# Side-chain swaps in a minibinder for an N-acetyltransferase domain

The target is an N-acetyltransferase domain-containing protein from Hyphomicrobiales.

Target sequence: MQITFRPFESDDLPEFRAWFADAELSRRLSFPDDEWFAYVTAGAAARCWVVLEAGRTIAQVQVDREDSVRGYLDFALRPDLRGRGTGAAVLSAFLSGPGRDYAALEAHIEPDNAASIACCRRCSFTILPEPDAEGFVQAIYCRPERT

Starting minibinder: RSLKLGEEVEIEYKGKRVRVRLLYASYYLAEYKGEEYIRYKFIFEDDNGRIYLIRISVLIEEQ

Computed backbone of the complex, before any changes:
């Protein structure tokens, strides 16, 4: 089982959009319209990947740049893969792969999204004790200093 | 989609007020504890190129 990443491309839109027929995904993320695609592919403020396993897309990852080394993380799993540990596997692979470009990543998680909170916790994110002003759980990943 | 266009605005971010321009906005419809919300995501940029992600939730009371 090998997880790989490549940049999100226009050919990925039909499948990604089809995932939004799933009610759980649609209540957590905005629909990926053409404006979203233009934003994530403009190259300056955000990066977006498709996540592949055995030639199939299993997830989408997005990081909005906060500064040169920090970012805001969003992550979507293909809906039929929930509940199998796939989310943690994807996130772990991301942090070891493309995520190496970031010293820190911050995720804002809805408080009733226990699966995402658990996924981040399993991947060494620190869950902050206080939610933000809008009630979102704050999960912070800080890359260990190693040589 | 009704957005504030073309203006610099001042936002509060982690207890600080910063001057920024809107780069991108999106929203989705959410449900939490039986209530329906519009949850907005705003991406702002300041004069130094720093990006701010702001989330706002608005309760829906439609008839």
């Amino acid at each position: 089982m090998q997880i790989t990443f490549r940049p999100f491309e226009s050919d990925d839109l039909p499948e990604f959009r089809a995932w939004f027929a799933d009610a759980e995904l649609s209540r957590r993320l905005s629909f990926p319209d053409d404006e979203w695609f233009a934003y994530v592919t403009a190259g300056a403020a955000a990066r977006c990947w498709v996540v592949l396993e055995a030639g199939r897309t299993i997830a989408q990852v997005q990081v909005d740049r906060e500064d040169s080394v920090r970012g805001y993380l969003d992550f979507a799993l293909r809906p039929d893969l929930r509940g199998r540990g796939t989310g943690a596997a994807v996130l772990s692979a991301f942090l070891s792969g493309p995520g190496r470009d970031y010293a820190a990543l911050e995720a804002h998680i809805e408080p009733d999204n226990a699966a995402s909170i658990a996924c981040c916790r399993r991947c060494s994110f620190t869950i902050l004790p206080e939610p933000d002003a809008e009630g979102f759980v704050q999960a912070i990943y800080c890359r260990p200093e190693r040589t | 989609r009704s957005l504030k266009l073309g203006e610099e605005v001042e936002i509060e971010y982690k207890g600080k007020r910063v001057r920024v321009r809107l780069l991108y906005a999106s929203y989705y419809l959410a449900e939490y504890k039986g209530e329906e919300y519009i949850r907005y995501k705003f991406i702002f940029e300041d004069d130094n190129g720093r990006i701010y992600l702001i989330r706002i939730s608005v309760l829906i009371e439609e008839q």

Every structure and change in binding here is computed, not measured.

## 1. Leu23 to Gly, Ile51 to Asp

Binder Leu23 grazes target Ala45, while Ile51 rests against target Arg65 and pairs backbones with Glu66. Engineered into the starting design, our first incumbent, these swaps preserve predicted binding and are not kept. Asp51 adds a salt bridge to target Arg65, perhaps offset by binder Lys41 losing its bridge to target Asp74.

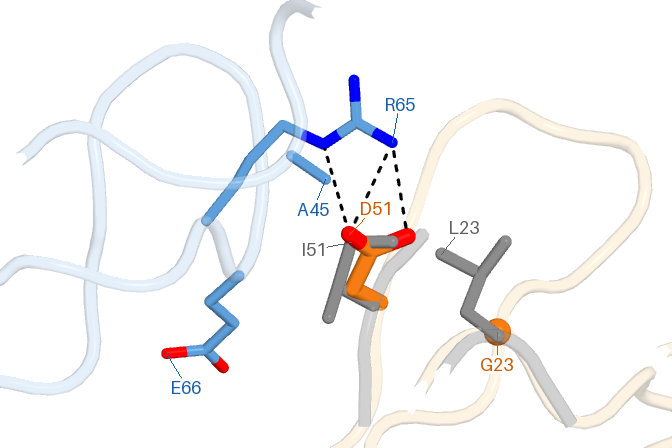
Ile51 to Asp and Leu23 to Gly near target Ala45, Arg65 and Glu66, with old side chains gray, new ones orange and target residues blue. Throughout, dashed lines are the polar contacts of just the one model drawn; the discussion ignores those that don't recur across predictions.

## 2. Lys14 to Arg, Tyr24 to His

Binder Lys14, in a loop, has no stable partner; Tyr24 lies against the target's helical Glu35, Trp36 and Tyr39. Compared with the incumbent, this variant shows essentially unchanged predicted affinity and is dropped. Arg14 pairs with target Glu106 while His24 loses target Glu35, possibly an even trade.

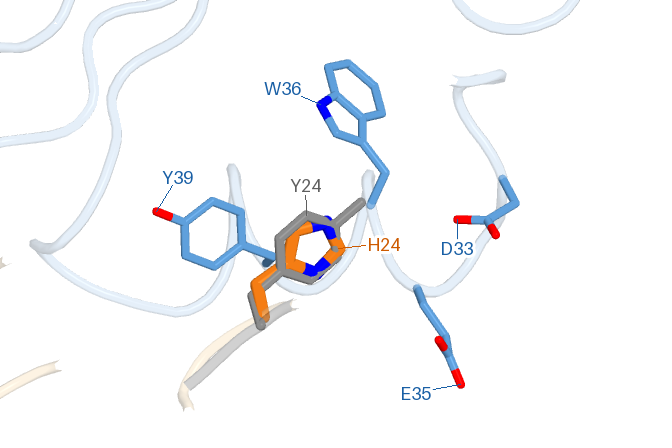
Tyr24 to His beside target Glu35, Trp36 and Tyr39.

## 3. Tyr32 to Arg, Ile51 to Leu, Ile56 to Lys

Binder Tyr32 contacts target Pro111 and Asp112, Ile51 meets target Arg65 and Glu66, and Ile56 skims target Glu134. The variant is predicted to bind tighter and becomes the incumbent. Arg32 makes little contact, but Leu51 also reaches target Ala45 and Lys56 forms a salt bridge with target Glu134. Either gain could be responsible.

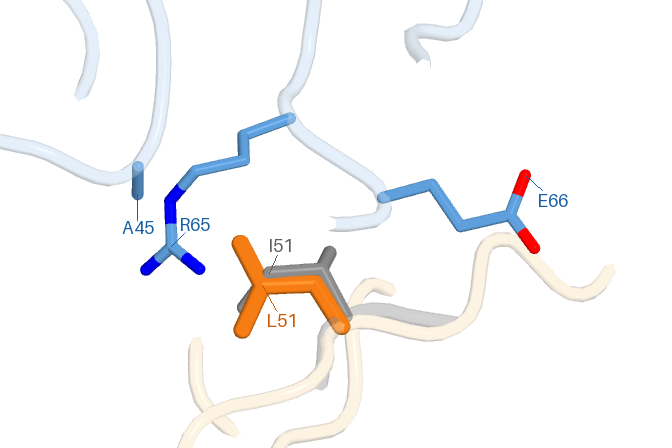
Ile51 to Leu beside target Ala45, Arg65 and Glu66.

## 4. Ser26 to Ile, Leu29 to Asn

On the binder's second strand, Ser26 hydrogen-bonds to target Ser30, and Leu29 brushes target Ser26 and Arg27. Modelled binding deteriorates sharply, so the incumbent stays. Ile26 lacks the bonding hydroxyl, and binder Tyr27 also loses its backbone bond to target Ser30, suggesting this spot suits a small polar residue.

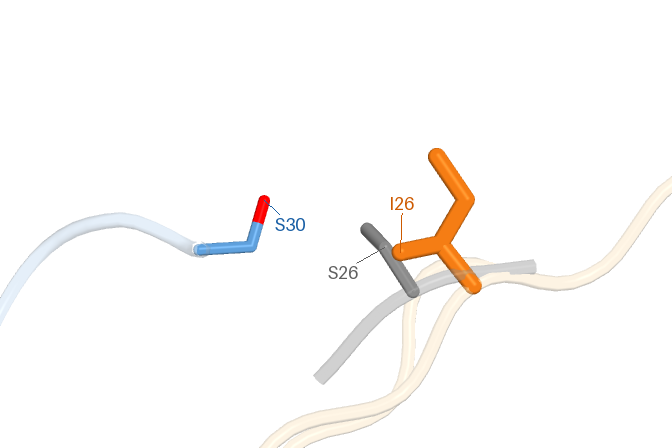
Ser26 to Ile beside target Ser30.

## 5. Tyr24 to Phe, Ala30 to Glu

Binder Tyr24 covers target Glu35, Trp36 and Tyr39; Ala30 grazes target Arg27 and Glu110. With these swaps, predicted binding appears diminished. Phe24 loses target Glu35. Glu30 pairs with target Arg27 but approaches the acidic Glu110 and Asp112, which may repel it.

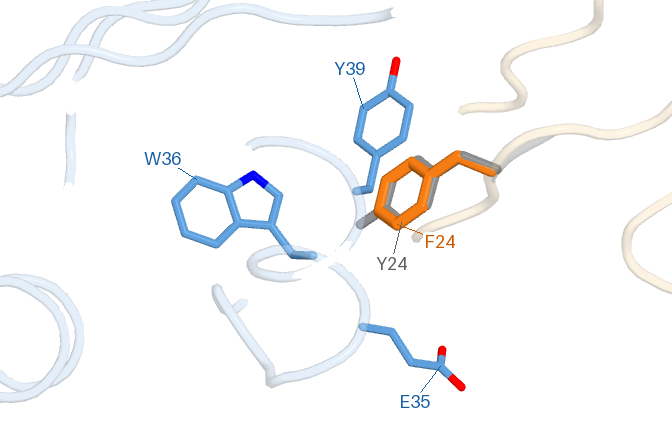
Tyr24 to Phe beside target Glu35, Trp36 and Tyr39.

## 6. Gly49 to Gln, Lys56 to Tyr

Binder Gly49 bonds through its backbone to target Arg65, and Lys56 pairs with target Glu134. Built into the incumbent, the swaps loosen predicted binding. Gln49 keeps the backbone bond, but neutral Tyr56 forfeits the salt bridge, plausibly without enough compensation.

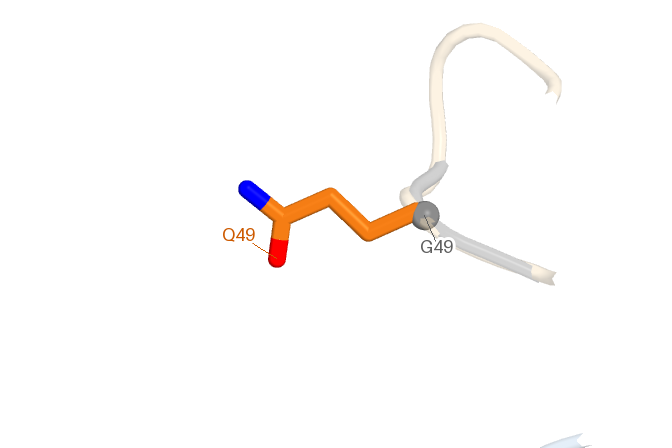
Gly49 to Gln, with no target residue close enough to draw.

## 7. Tyr27 to Trp, Arg50 to Gln, Lys56 to His

Binder Tyr27's backbone bonds to target Ser30; Arg50 and Lys56 pair with target Glu66 and Glu134, respectively. Computed affinity roughly matches the incumbent's, and the swaps are dropped. Trp27 keeps its bond, while both salt bridges disappear. New bonds from binder Tyr13, Lys14 and Gln50 to target Glu66 may compensate, as may removing a positive charge near target Arg70.

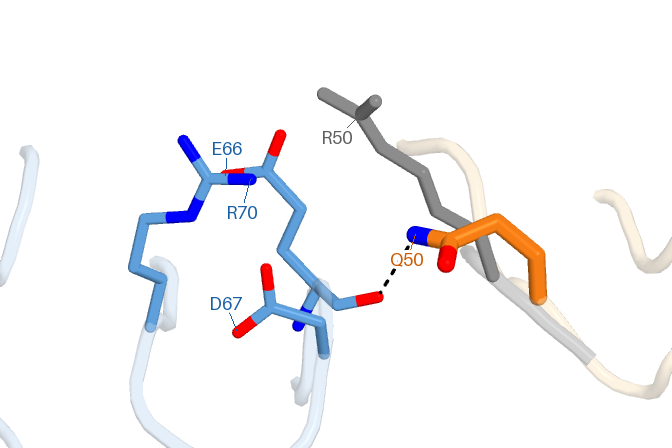
Arg50 to Gln beside target Glu66, Asp67 and Arg70.

## 8. Tyr28 to Arg, Ala30 to Tyr

Binder Tyr28 lies along target Arg27, Arg28 and Leu29 and hydrogen-bonds to Glu110; binder Ala30 makes only glancing contact. The variant is predicted to be on par with the incumbent, which stays. The new arginine retains the packing and pairs with target Glu110, while Tyr30 bonds to target Asp112. These contacts bring no evident gain.

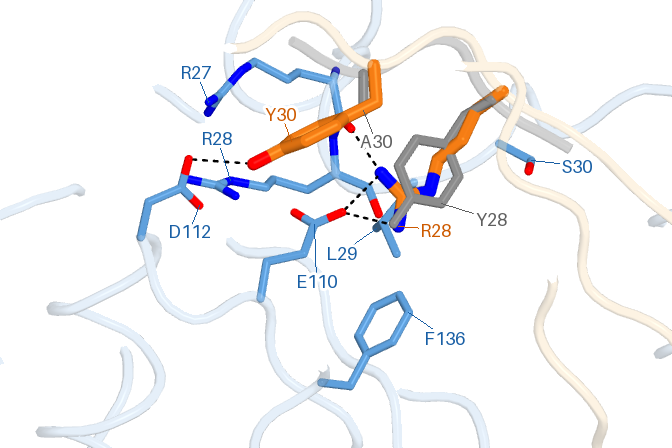
Tyr28 to Arg and Ala30 to Tyr near target Arg27, Arg28, Glu110 and Asp112.

## 9. Ala30 to Glu, Leu53 to Trp

Binder Ala30 skims target Arg27 and Glu110, and Leu53 rests on target Tyr72. Predicted binding deteriorates greatly. Glu30 pairs with target Arg27 and Arg28 but again neighbors Glu110 and Asp112; Trp53 adds contact with target Leu73. Repulsion, excess bulk or both may outweigh the gains.

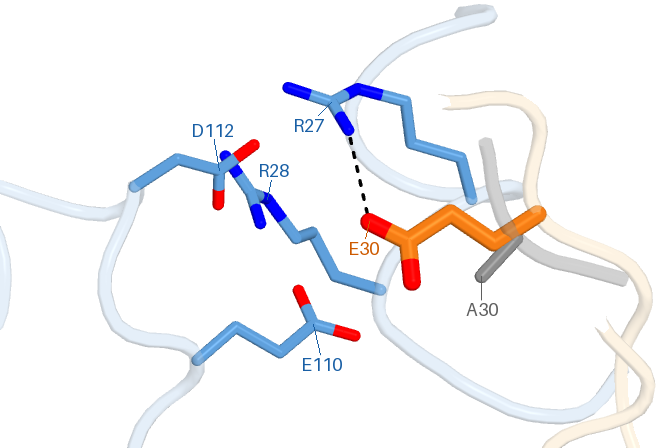
Ala30 to Glu among target Arg27, Arg28, Glu110 and Asp112.

## 10. Tyr13 to Glu, Tyr27 to Arg, Arg39 to Gln

Binder Tyr13 and Tyr27 hydrogen-bond to target Tyr72 and Ser30, respectively; Arg39 pairs with target Glu110 and touches Phe136. With these swaps, modelled binding appears weaker. All three polar links vanish, though Gln39 still touches target Phe136. Their individual costs cannot be separated.

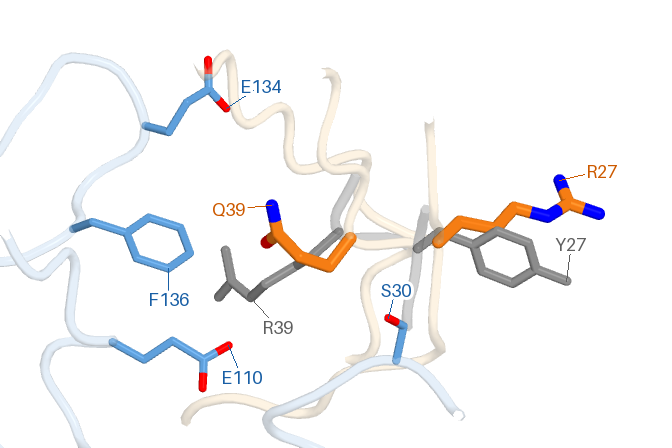
Arg39 to Gln and Tyr27 to Arg near target Ser30, Glu110 and Phe136.

## 11. Arg32 to Phe, Lys56 to Pro, Ser57 to Ile

Binder Arg32 brushes target Pro111, while Lys56 and Ser57 hold target Glu134. Introduced into the incumbent, the swaps loosen computed binding. Phe32 meets target Asp112, but both bonds to Glu134 go. Proline, lacking a backbone NH, may also distort the binder's fourth strand.

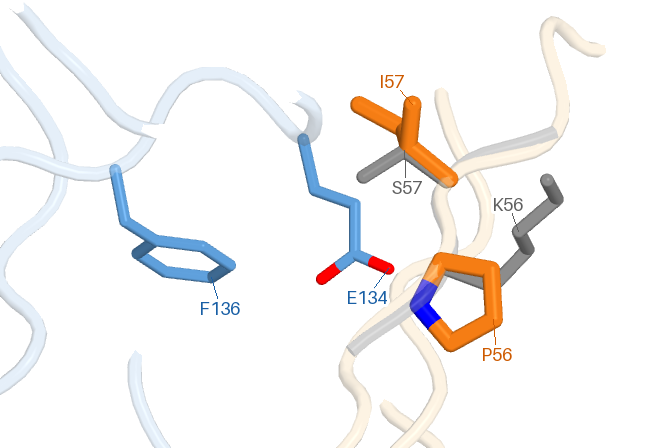
Ser57 to Ile and Lys56 to Pro near target Glu134 and Phe136.

## 12. Arg39 to Ile, Phe42 to Tyr

On the binder's third strand, Arg39 engages target Glu110 and Phe136; Phe42 has no lasting target contact. This variant shows a gain in predicted affinity and replaces the incumbent. Ile39 gives up the salt bridge but keeps target Phe136, Tyr42 stays unengaged, and binder Arg32 bonds to target Glu134's backbone. A hydrophobic neighbor may suit Phe136, though neither swap is tested alone.

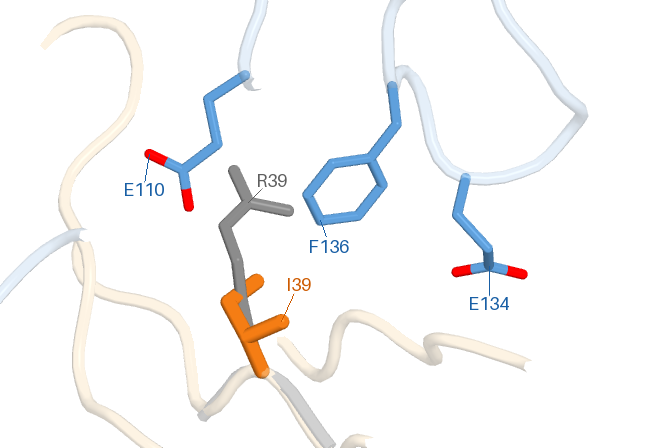
Arg39 to Ile near target Glu110, Glu134 and Phe136.

## 13. Tyr24 to Lys, Ala30 to Tyr

Binder Tyr24 sits against target Glu35, Trp36 and Tyr39; Ala30 hardly reaches the target. The variant is expected to bind more loosely. Lys24 pairs with target Glu35 but leaves Trp36, while Tyr30 bonds to target Asp112. These polar gains may not replace aromatic packing.

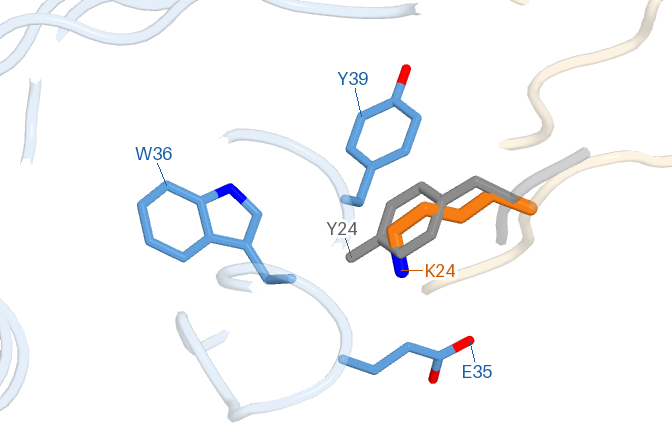
Tyr24 to Lys beside target Glu35, Trp36 and Tyr39.

## 14. Arg50 to Pro, Leu53 to Phe

Binder Arg50 pairs with target Glu66, and Leu53 touches target Tyr72. Computed binding deteriorates. Phe53 spreads across target Asp64, Tyr72 and His108, but Pro50 loses contact and may disturb its strand.

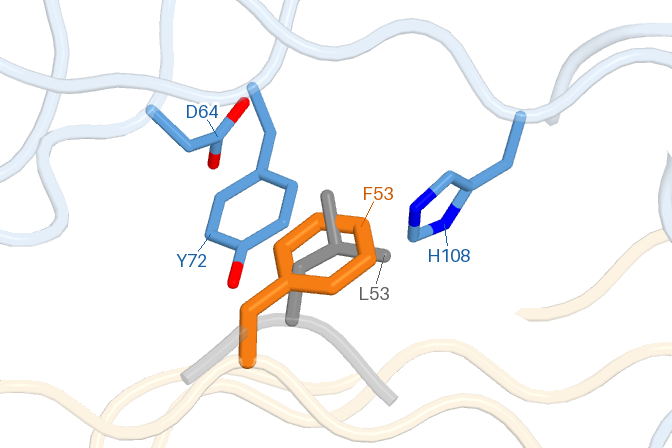
Leu53 to Phe beside target Asp64, Tyr72 and His108.

## 15. Tyr24 to Trp, Arg55 to Thr

Binder Tyr24 covers target Glu35, Trp36 and Tyr39; Arg55 pairs with target Asp74, bonds to His108 and touches Phe136. With these swaps, predicted binding appears greatly diminished. Trp24 keeps all its partners, whereas Thr55 keeps only target Phe136, pointing to position 55 as the likelier cause.

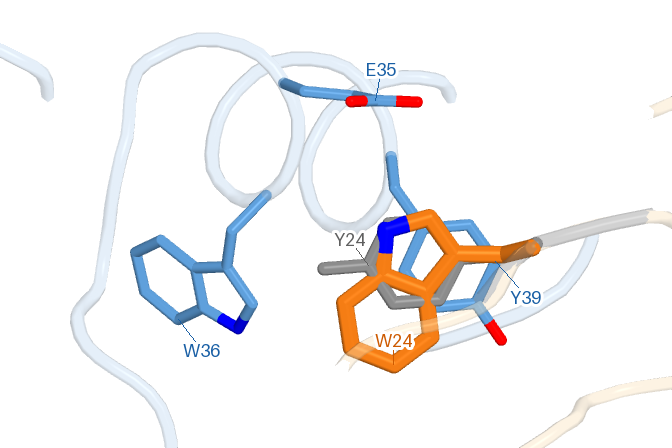
Tyr24 to Trp beside target Glu35, Trp36 and Tyr39.

## 16. Tyr24 to Asn, Ile43 to Phe, Arg55 to Gln

Binder Ile43 touches target Asp64, while Tyr24 and Arg55 start with the partners just described. Engineered into the incumbent, the swaps loosen modelled binding. Phe43 gains target Tyr72, but Asn24 retains only target Tyr39 and Gln55 only target Phe136. The losses probably dominate.

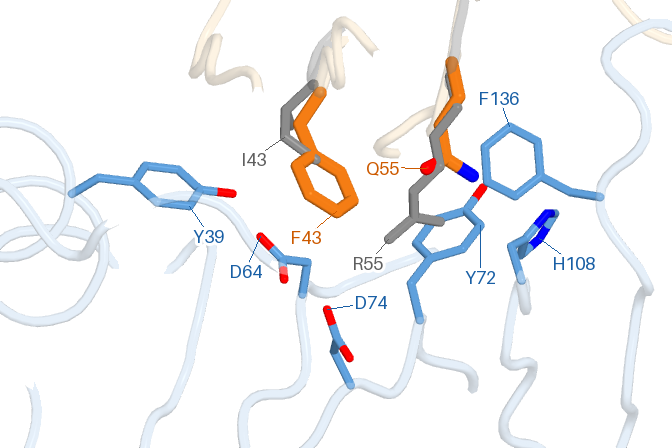
Arg55 to Gln and Ile43 to Phe near target Asp64, Tyr72, Asp74, His108 and Phe136.

## 17. Leu53 to Lys, Arg55 to Leu

Binder Leu53 rests on target Tyr72; Arg55 engages target Asp74, His108 and Phe136. This variant gains predicted affinity and becomes the incumbent. Lys53 keeps target Tyr72 and takes over the Asp74 salt bridge, while Leu55 lies against target His108 and Phe136. Binder Arg32 also pairs with target Glu110. Relocating the charge seems to free position 55 for hydrophobic packing.

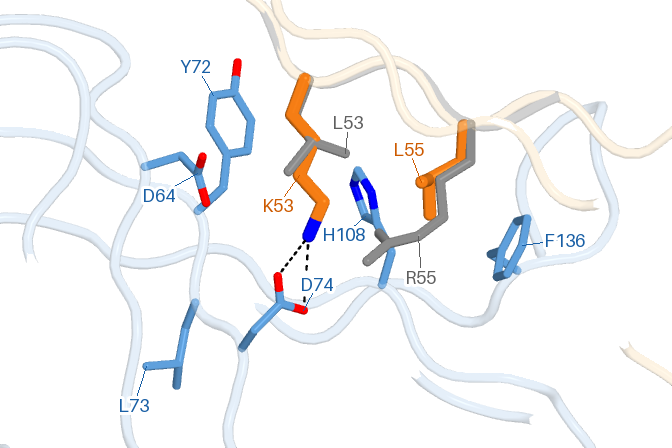
Arg55 to Leu and Leu53 to Lys near target Tyr72, Asp74, His108 and Phe136.

## 18. Tyr13 to Phe, Leu51 to Ile

Binder Tyr13 hydrogen-bonds to target Tyr72; Leu51 contacts target Ala45, Arg65 and Glu66. The variant is predicted to be looser than the incumbent. Phe13 loses the hydrogen bond, and Ile51 loses target Ala45 while gaining a backbone bond to Tyr72. Either loss may matter.

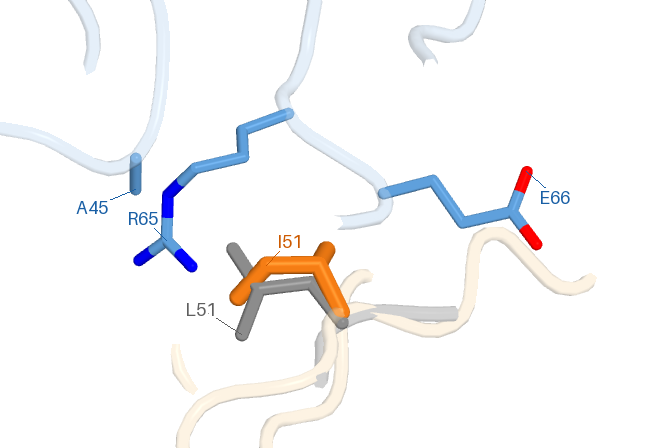
Leu51 to Ile beside target Ala45, Arg65 and Glu66.

## 19. Tyr24 to Ser, Lys41 to Arg, Leu51 to Val

Binder Tyr24 covers the target helix around Trp36, Lys41 bridges target Asp64 and Asp74, and Leu51 reaches target Ala45. Predicted binding deteriorates. Arg41 keeps both bridges, but Ser24 retains only target Tyr39 and Val51 misses target Ala45, so reduced packing is a likely cause.

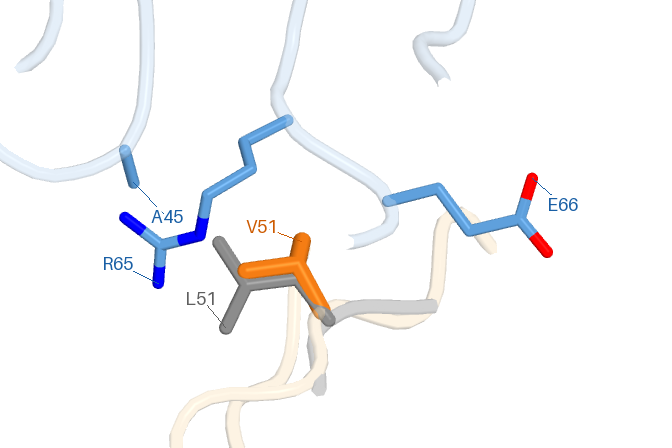
Leu51 to Val beside target Ala45, Arg65 and Glu66.

## What the predictions favor

The best design is variant 17, predicted to bind far better than the start. It carries Tyr32 to Arg, Arg39 to Ile, Phe42 to Tyr, Ile51 to Leu, Leu53 to Lys, Arg55 to Leu and Ile56 to Lys.

Final sequence: RSLKLGEEVEIEYKGKRVRVRLLYASYYLAERKGEEYIIYKYIFEDDNGRLYKILKSVLIEEQ

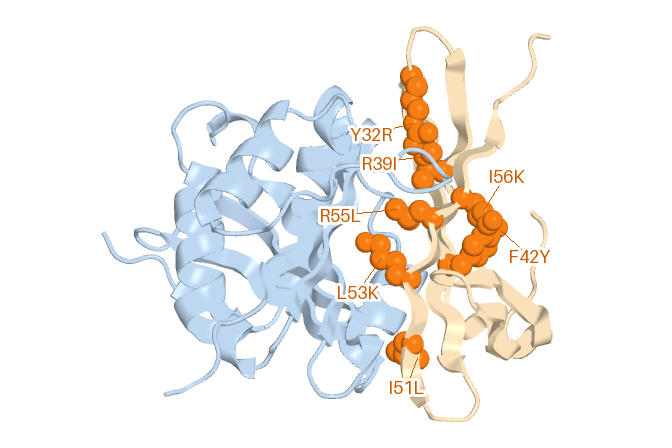
The final complex, with the target pale blue, the binder pale orange and changed side chains as orange spheres.

Because swaps always come in groups, preferences at single positions remain inferences. The predictions favor positive side chains facing the target's acids: binder Lys41 and Lys53 at target Asp74, with Lys41 also reaching target Asp64, and binder Arg32 and Lys56 at target Glu110 and Glu134.

For packing, they favor an aromatic ring at binder position 24 against target Trp36 and Tyr39, leucine at 51 reaching target Ala45, and aliphatic residues at 39 and 55 against target Phe136, provided position 53 supplies the charge that 55 gives up. They also favor keeping the hydroxyls of binder Tyr13 and Ser26, which face target Tyr72 and Ser30.

In the binder, they disfavor glutamate at 30, bulky aromatics at 53, prolines in the fourth strand, and neutral polar residues at 55.